# Nanobody substitutions against a HIT family protein

The target is a HIT family protein from Alphaproteobacteria.

Target sequence: MTDTAQFTLHPRLAADCEVVMDLPISRLLLIRDARYPWIILVPRHPHLKELHQLNESDYRELAGEIKIASQLMAELFKADKVNVGALGNLVPQLHIHVIARNIGDAAWPGPVWGQGEAEAYDAGELEKRSQRIRDAFTKIYSTS

Starting nanobody, numbered sequentially like the target: EVQLVESGGGLVQAGGSLRLSCVASGIISESDAMAWYRQPPGNERDWVATIYFGYINYADSVKGRFTVSRDNAKNTLYLQMNSLEPEDTATYYCWDINDNIWGQGTLVTVSS

Predicted complex (target, then binder):
Amino acid sequence: MTDTAQFTLHPRLAADCEVVMDLPISRLLLIRDARYPWIILVPRHPHLKELHQLNESDYRELAGEIKIASQLMAELFKADKVNVGALGNLVPQLHIHVIARNIGDAAWPGPVWGQGEAEAYDAGELEKRSQRIRDAFTKIYSTS
Amino acid sequence: EVQLVESGGGLVQAGGSLRLSCVASGIISESDAMAWYRQPPGNERDWVATIYFGYINYADSVKGRFTVSRDNAKNTLYLQMNSLEPEDTATYYCWDINDNIWGQGTLVTVSS
């Protein structure tokens, strides 16, 4: 049975994030919050809400994307820790957060969700960070 | 902890070829993203090539001249360098991206 709908980003993700690029499975996003280097992987499957709904091949590929994202974010931002999570209570579309964390950042040592208010990037800084992230990923996944 | 050791560097004339090896002390596989970088004298490290499963990517400056490959049975990453130019002179490093482990480097000198 073929899927009858095209993949589209949930409106809240589209509003809150800059699209960086597409990976083999996921659309890679950068959230508009300057407090943290914070990316989101959104598998490009229509109606996908949970990790367990992926077939085995796509699940393994997504796991690889998360692993690569974790290492690249850690290296790019000299992270003390990387936080990885999927919280779909408000935005049901499956999306996986990968966040570079440093000791003393705004929410340290707690999770970033629900903590304070998003800080807008200064002019041009969102685009610069987006390009740094894109450059790192294209060294591994040249085209998506 | 995995250690990486590069070898195969040396002095070569412009237009020549060298093959570099990066031997890992532990098992590496297709799931380990591996890269070659180089550091020209007095400069920052520059990306050369990355290999991860079937994804193989090169810096524009080396495309068509350099080829990265791996032999998982030997836990070895290779960099075949052809048509070498003096601008390729650098210390070459391999990098295990997933574990963030760097080798010690091997010097390549390309004379005119």
């Amino acid at each position: 049975m073929t899927d009858t709908a095209q993949f589209t980003l949930h409106p809240r993700l589209a509003a809150d994030c800059e699209v960086v690029m597409d990976l083999p499975i996921s659309r890679l996003l950068l959230i508009r919050d300057a407090r943290y280097p914070w990316i989101i992987l959104v598998p490009r499957h229509p109606h996908l809400k949970e990790l367990h709904q992926l077939n085995e091949s796509d699940y393994r590929e997504l796991a690889g994307e998360i692993k690569i994202a974790s290492q690249l974010m850690a290296e790019l931002f000299k992270a003390d820790k990387v936080n990885v999570g999927a919280l779909g209570n408000l935005v049901p579309q499956l999306h996986i957060h990968v966040i570079a964390r440093n000791i003393g950042d705004a929410a340290w040592p707690g999770p970033v969700w629900g903590q304070g208010e998003a800080e807008a990037y200064d002019a041009g800084e969102l685009e610069k960070r987006s390009q740094r992230i894109r450059d790192a990923f294209t060294k591994i996944y040249s085209t998506s | 902890e995995v250690q990486l050791v590069e070898s195969g560097g040396g002095l070569v004339q412009a237009g020549g070829s060298l093959r570099l090896s990066c031997v890992a002390s532990g098992i590496i596989s297709e799931s380990d993203a591996m890269a070659w970088y180089r550091q020209p004298p007095g400069n920052e490290r520059d990306w050369v090539a990355t290999i991860y499963f079937g994804y193989i990517n090169y810096a524009d400056s080396v495309k068509g001249r350099f080829t990265v490959s791996r032999d998982n049975a030997k836990n070895t990453l290779y960099l075949q360098m052809n048509s070498l130019e003096p601008e390729d002179t650098a210390t070459y490093y391999c990098w295990d991206i997933n574990d963030n482990i760097w080798g010690q480097g091997t010097l390549v000198t390309v004379s005119s």

Every structure and outcome described here comes from computation, and none from measurement.

## CDR3 and the target helix around Q71

The first mutant carries I97L in the binder's CDR3, where the isoleucine rests against target I140. The likely effect of I97L is that binding gets stronger. The leucine lies against Q71 and L72 on a target helix instead. Elsewhere, the backbone of binder S31 gains a hydrogen bond to target K67 and binder Y55 gains one to target E61, while binder N57 loses its bond to target S142.

Leucine is as hydrophobic as isoleucine but branches one carbon farther from the backbone, which may suit this helix better. I97L joins the baseline, the best design so far, on which each new mutant is built.

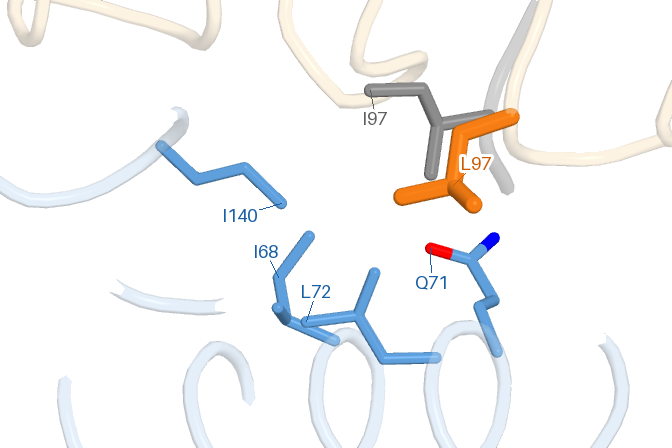
I97L beside target I68, Q71, L72 and I140, with the old side chain in gray, the new one in orange and target residues in blue. Throughout, dashed lines are the polar contacts of just the one model drawn; some don't hold up in repeat predictions, and the text doesn't count them.

L97H replaces that leucine, the binder's contact with target Q71 and L72. As a variant of the baseline, it is predicted to be a weaker binder. The histidine leaves both residues and meets target I140. A flat, polar ring is probably a poorer partner for this largely hydrophobic patch, and L97 stays.

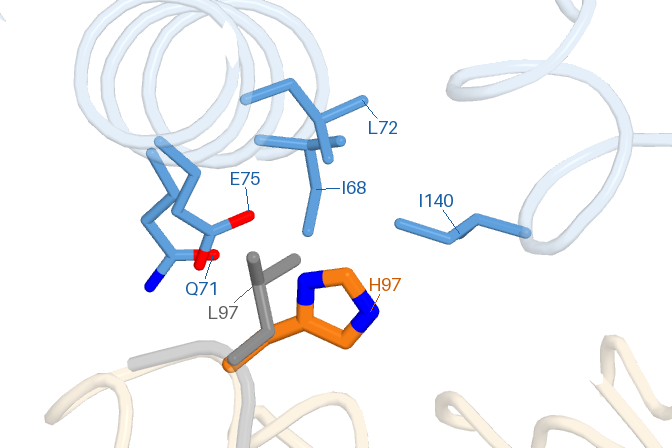
L97H with target I68, Q71, L72, E75 and I140.

Next door, N98S shortens a CDR3 side chain that hydrogen-bonds to target Q71 in the baseline. Predicted affinity after N98S is about the same. Serine's hydroxyl also bonds to Q71, which suggests that either small polar residue can do the job. The baseline keeps N98.

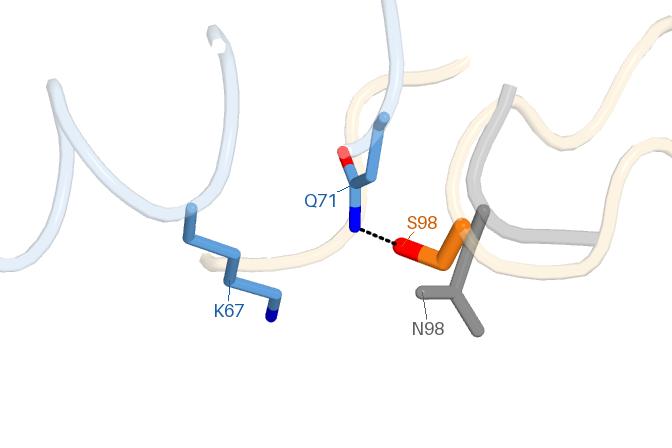
N98S with target K67 and Q71.

## CDR2 and the target's C-terminal end

T50W alters a CDR2 threonine that sits against target K139 and I140 and hydrogen-bonds to the K139 backbone. The likely effect is that binding gets weaker. Tryptophan still touches both residues, but the hydrogen bond is gone. Binder Y55 also loses target P24 and its bond to target E61, and binder N57 loses its bond to the target I140 backbone. Binder N57, Y58 and K63 pick up contacts with S144 at the target's tip.

The large ring seems to shift the surrounding interface while giving up what threonine's hydroxyl supplied. T50 is retained.

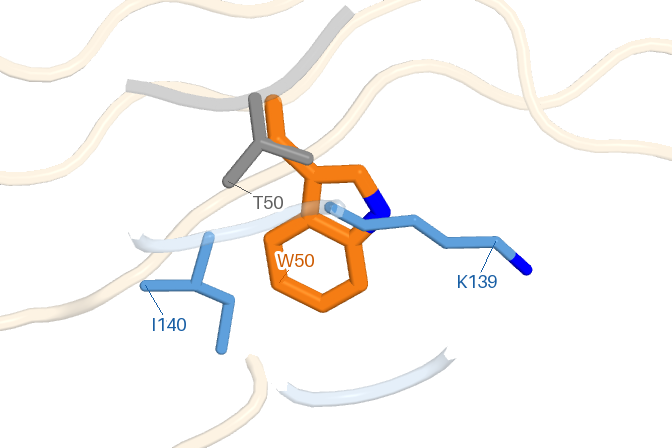
T50W with target K139 and I140.

The next mutant combines Y52W in CDR2 with L97P in CDR3. The tyrosine nestles against target I68, I140 and Y141, and the leucine against target Q71 and L72. This variant is predicted to be a far weaker binder than the baseline. It cannot be placed reliably on the target, so its contacts are unknown. Tryptophan may crowd the tyrosine's site, and proline may distort CDR3, but their effects cannot be separated. Neither is kept.

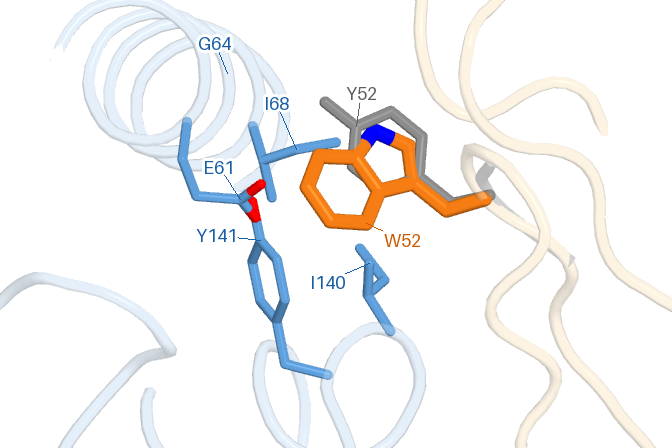
Y52W laid onto the baseline's pose, with target E61, G64, I68, I140 and Y141.

N57I changes a CDR2 asparagine that touches target S142 and hydrogen-bonds to the backbone of target I140. Computed affinity after this single substitution is sharply reduced, and no dependable binding position emerges. Isoleucine is similar in size, but it branches near the backbone and its side chain cannot form hydrogen bonds. The exposed target backbone here probably needs a polar partner, so N57 stays.

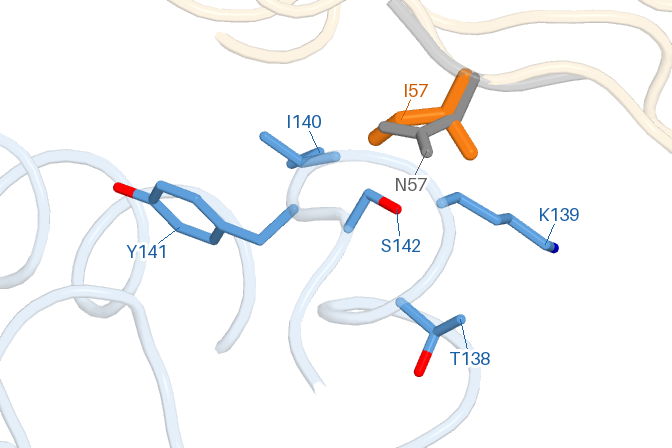
N57I laid onto the baseline's pose, with target T138, K139, I140, Y141 and S142.

## CDR1, CDR2 and the target helix around E61

E30D in CDR1 comes together with G54R in CDR2. Neither original residue touches the target consistently. The likely effect of the pair is that binding gets stronger. Binder D30 remains out of regular contact, while binder R54 forms a salt bridge with target E61.

Arginine supplies reach and a positive charge where glycine has no side chain. That is a plausible explanation for the gain, although neither substitution is tested alone. Both enter the baseline.

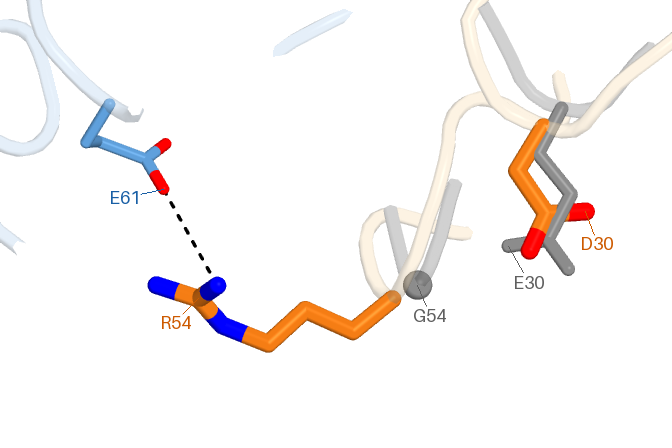
G54R and E30D, with target E61.

S31D and F53R change the same two loops. The serine's backbone hydrogen-bonds to target K67, and the phenylalanine has no lasting contact with the target. As a variant of the baseline, this mutant is predicted to be a stronger binder. Binder D31 only grazes target K67, and binder R53 brushes target R60, E61 and G64. In CDR3, binder N100 gains a hydrogen bond to target E75.

Such light contacts do not fully explain the improvement. An acid near target K67 and a base near target E61 may give a better charge match, even without new salt bridges. Both substitutions are carried forward.

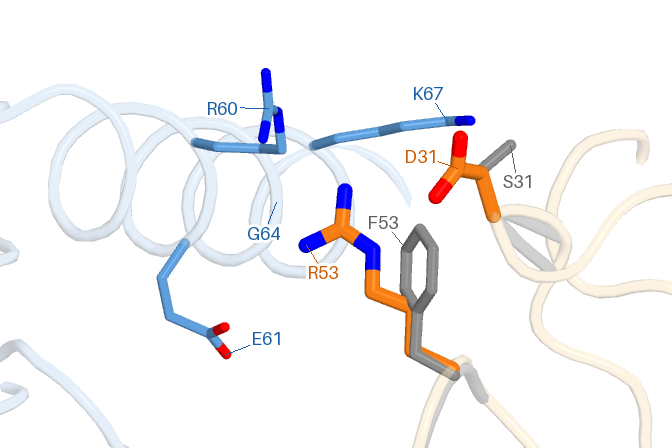
S31D and F53R with target R60, E61, G64 and K67.

R53L and I56L put two leucines into CDR2. The arginine lightly contacts target R60, E61 and G64, while the isoleucine has no regular partner on the target. Predicted affinity after the pair is reduced. Binder L53 drops out of contact, and binder L56 only skims target S142, T143 and S144. Binder Y55 also stops resting against target E61.

Nonpolar side chains probably have little to offer these polar surfaces, though this mutant alone cannot show which substitution matters. The baseline is unchanged.

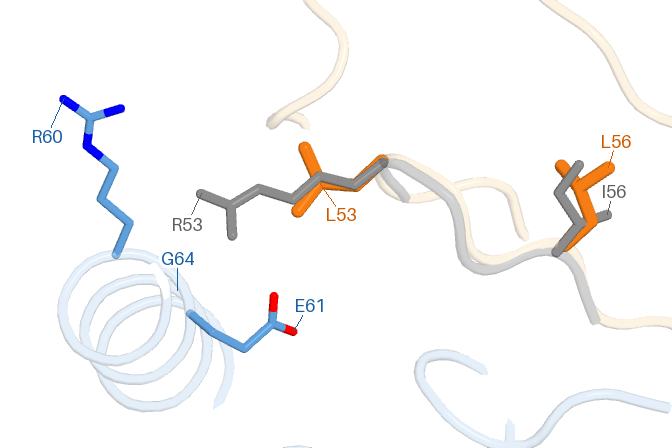
R53L and I56L, with target R60, E61 and G64.

R53L now comes by itself, again replacing the arginine that brushes target R60, E61 and G64. Its likely effect is that binding gets weaker. Once more the leucine makes no consistent contact, and this time the substitution is isolated as enough to cause a loss. Arginine's length and charge probably help near target E61, so even a lightly touching residue can be worth keeping. R53 stays.

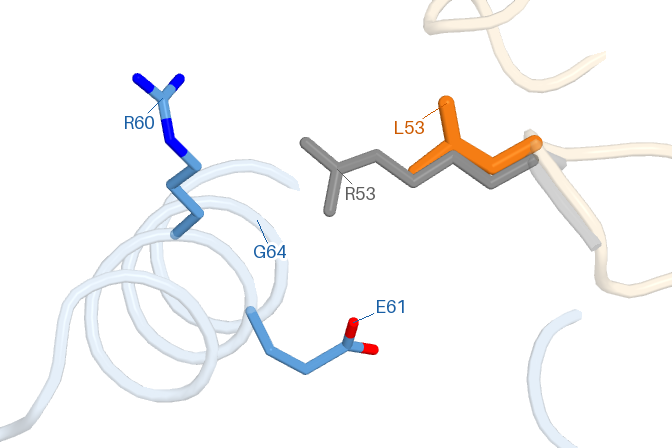
R53L with target R60, E61 and G64.

## The surface around target I68 and I140

A33G in CDR1 is paired with N57F in CDR2. The alanine just reaches target I68. The asparagine lies against target K139 and S142 and hydrogen-bonds to the backbone at target I140 and S142. This variant is predicted to bind far more weakly than the baseline, and its position on the target is uncertain.

Like isoleucine before it, phenylalanine cannot supply asparagine's side-chain hydrogen bonds. That could account for the loss, but glycine may also loosen CDR1. Both substitutions are dropped.

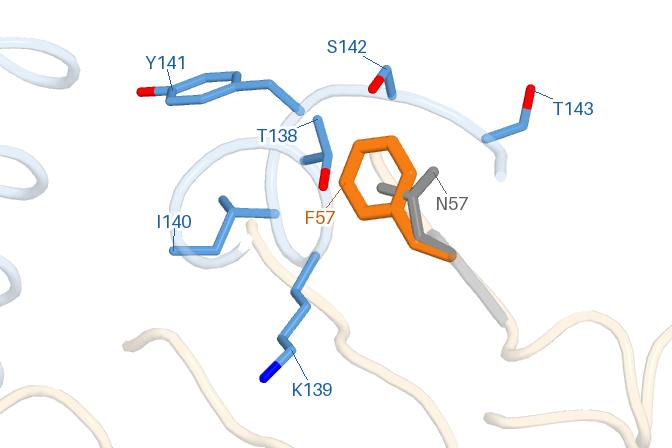
N57F laid onto the baseline's pose, with target T138, K139, I140, Y141, S142 and T143.

T50P and L97W replace the threonine bonded to the target K139 backbone and the leucine resting against target Q71 and L72. Expected affinity after these substitutions is greatly reduced, with no trustworthy model of the complex. Proline removes the hydroxyl and constrains the binder's backbone, while tryptophan may be too large for leucine's place. Either could be responsible, and neither is kept.

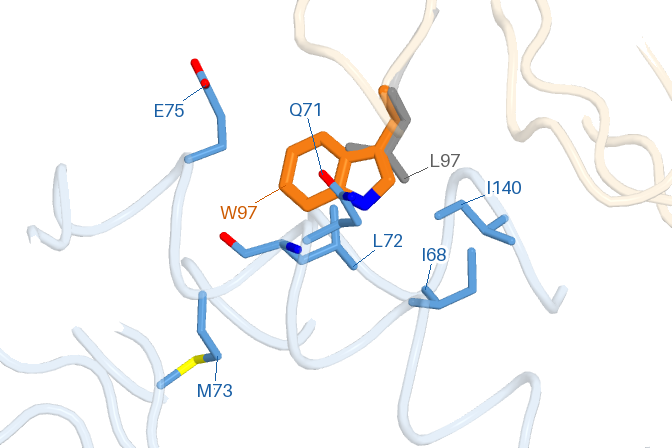
L97W laid onto the baseline's pose, with target I68, Q71, L72, M73, E75 and I140.

T50S and Y52E change two CDR2 residues that share target I140. The threonine also contacts and hydrogen-bonds to target K139, and the tyrosine also meets target I68 and Y141. The likely effect is that binding gets much weaker. No convincing binding arrangement is found.

Serine keeps a hydroxyl but loses a methyl group, whereas glutamate brings a charge to a hydrophobic patch. The glutamate looks more disruptive, though the pair does not establish that. The baseline stands.

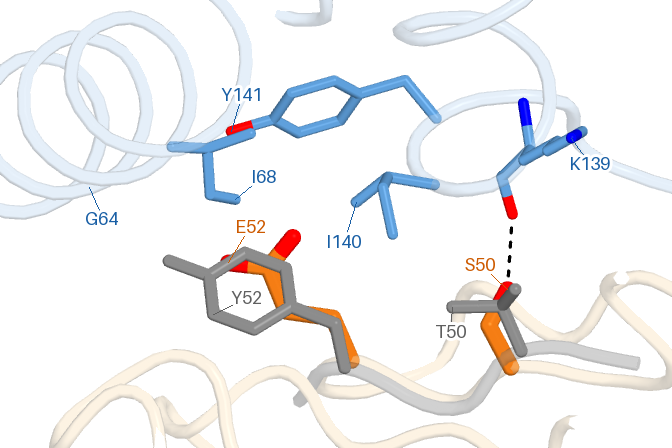
Y52E and T50S with target G64, I68, K139, I140 and Y141.

T50V and Y52S revisit those positions, replacing the threonine at target K139 and I140 and the tyrosine at target I68, I140 and Y141. This variant is predicted to be a far weaker binder, and its placement is again unresolved. Valine preserves threonine's shape without its hydroxyl, and serine is too small to cover what the tyrosine ring does. The mutant may therefore lose both a hydrogen bond and hydrophobic contact. It is set aside.

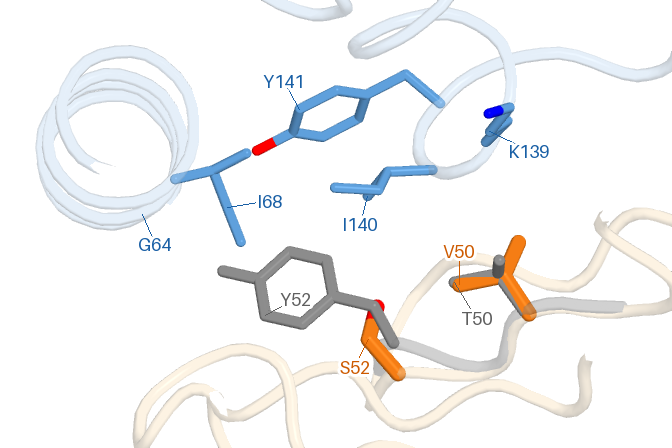
Y52S and T50V laid onto the baseline's pose, with target G64, I68, K139, I140 and Y141.

Y52L and Y58E exchange two CDR2 tyrosines. The first lies against target I68, I140 and Y141, and the second has no persistent target contact. Predicted affinity after the pair is reduced. Binder L52 still meets the same target residues, and binder E58 stays out of regular contact. Salt bridges appear between binder D32 and target K67, and between binder R53 and target E61.

The contacts alone do not explain the loss. Leucine may fill the site less well than tyrosine, or the added charge at position 58 may be unfavorable. Neither substitution is adopted.

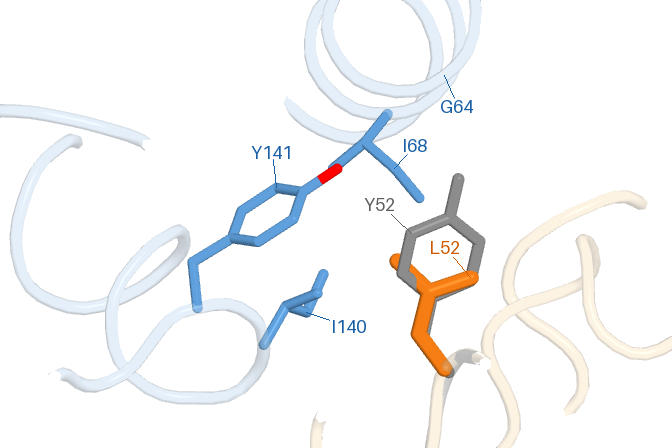
Y52L with target G64, I68, I140 and Y141.

## The complete interface

The best design overall carries E30D, S31D, F53R, G54R and I97L. It is predicted to bind far more strongly than the starting nanobody, and its interface is modelled with confidence.

Final sequence: EVQLVESGGGLVQAGGSLRLSCVASGIISDDDAMAWYRQPPGNERDWVATIYRRYINYADSVKGRFTVSRDNAKNTLYLQMNSLEPEDTATYYCWDLNDNIWGQGTLVTVSS

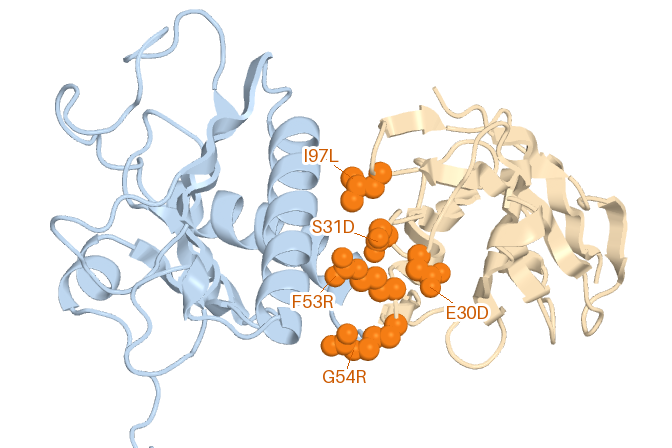
The whole final complex, with the target in pale blue, the binder in pale orange and side chains that differ from the start as orange spheres.

## What this target wants from a binder

The predictions favor a CDR2 that combines hydrophobic contact with hydrogen bonds to the target's C-terminal backbone. Binder Y52 covers target I68, I140 and Y141, and every mutant replacing it fares worse, though each also carries a second substitution. Binder T50 and N57 provide compact polar side chains for the target backbone at K139, I140 and S142. Framework W47, which is never varied, lies against target K139.

Near target E61, the predictions favor long, positive side chains at binder positions 53 and 54, alongside binder Y55, which bonds to that glutamate and touches target P24 and Y141. In CDR3, they favor leucine at position 97 against target Q71 and L72. Asparagine or serine serves at binder position 98 to bond with target Q71, and binder N100 reaches target E75. The aspartates at binder positions 30 and 31 have no individually established benefit.

The clearest things to avoid are a bulky ring at binder position 50, nonpolar replacements at 53 and 57, and histidine at 97. Proline at 50 or 97 and tryptophan at 52 or 97 also look risky, on the weaker evidence of paired substitutions.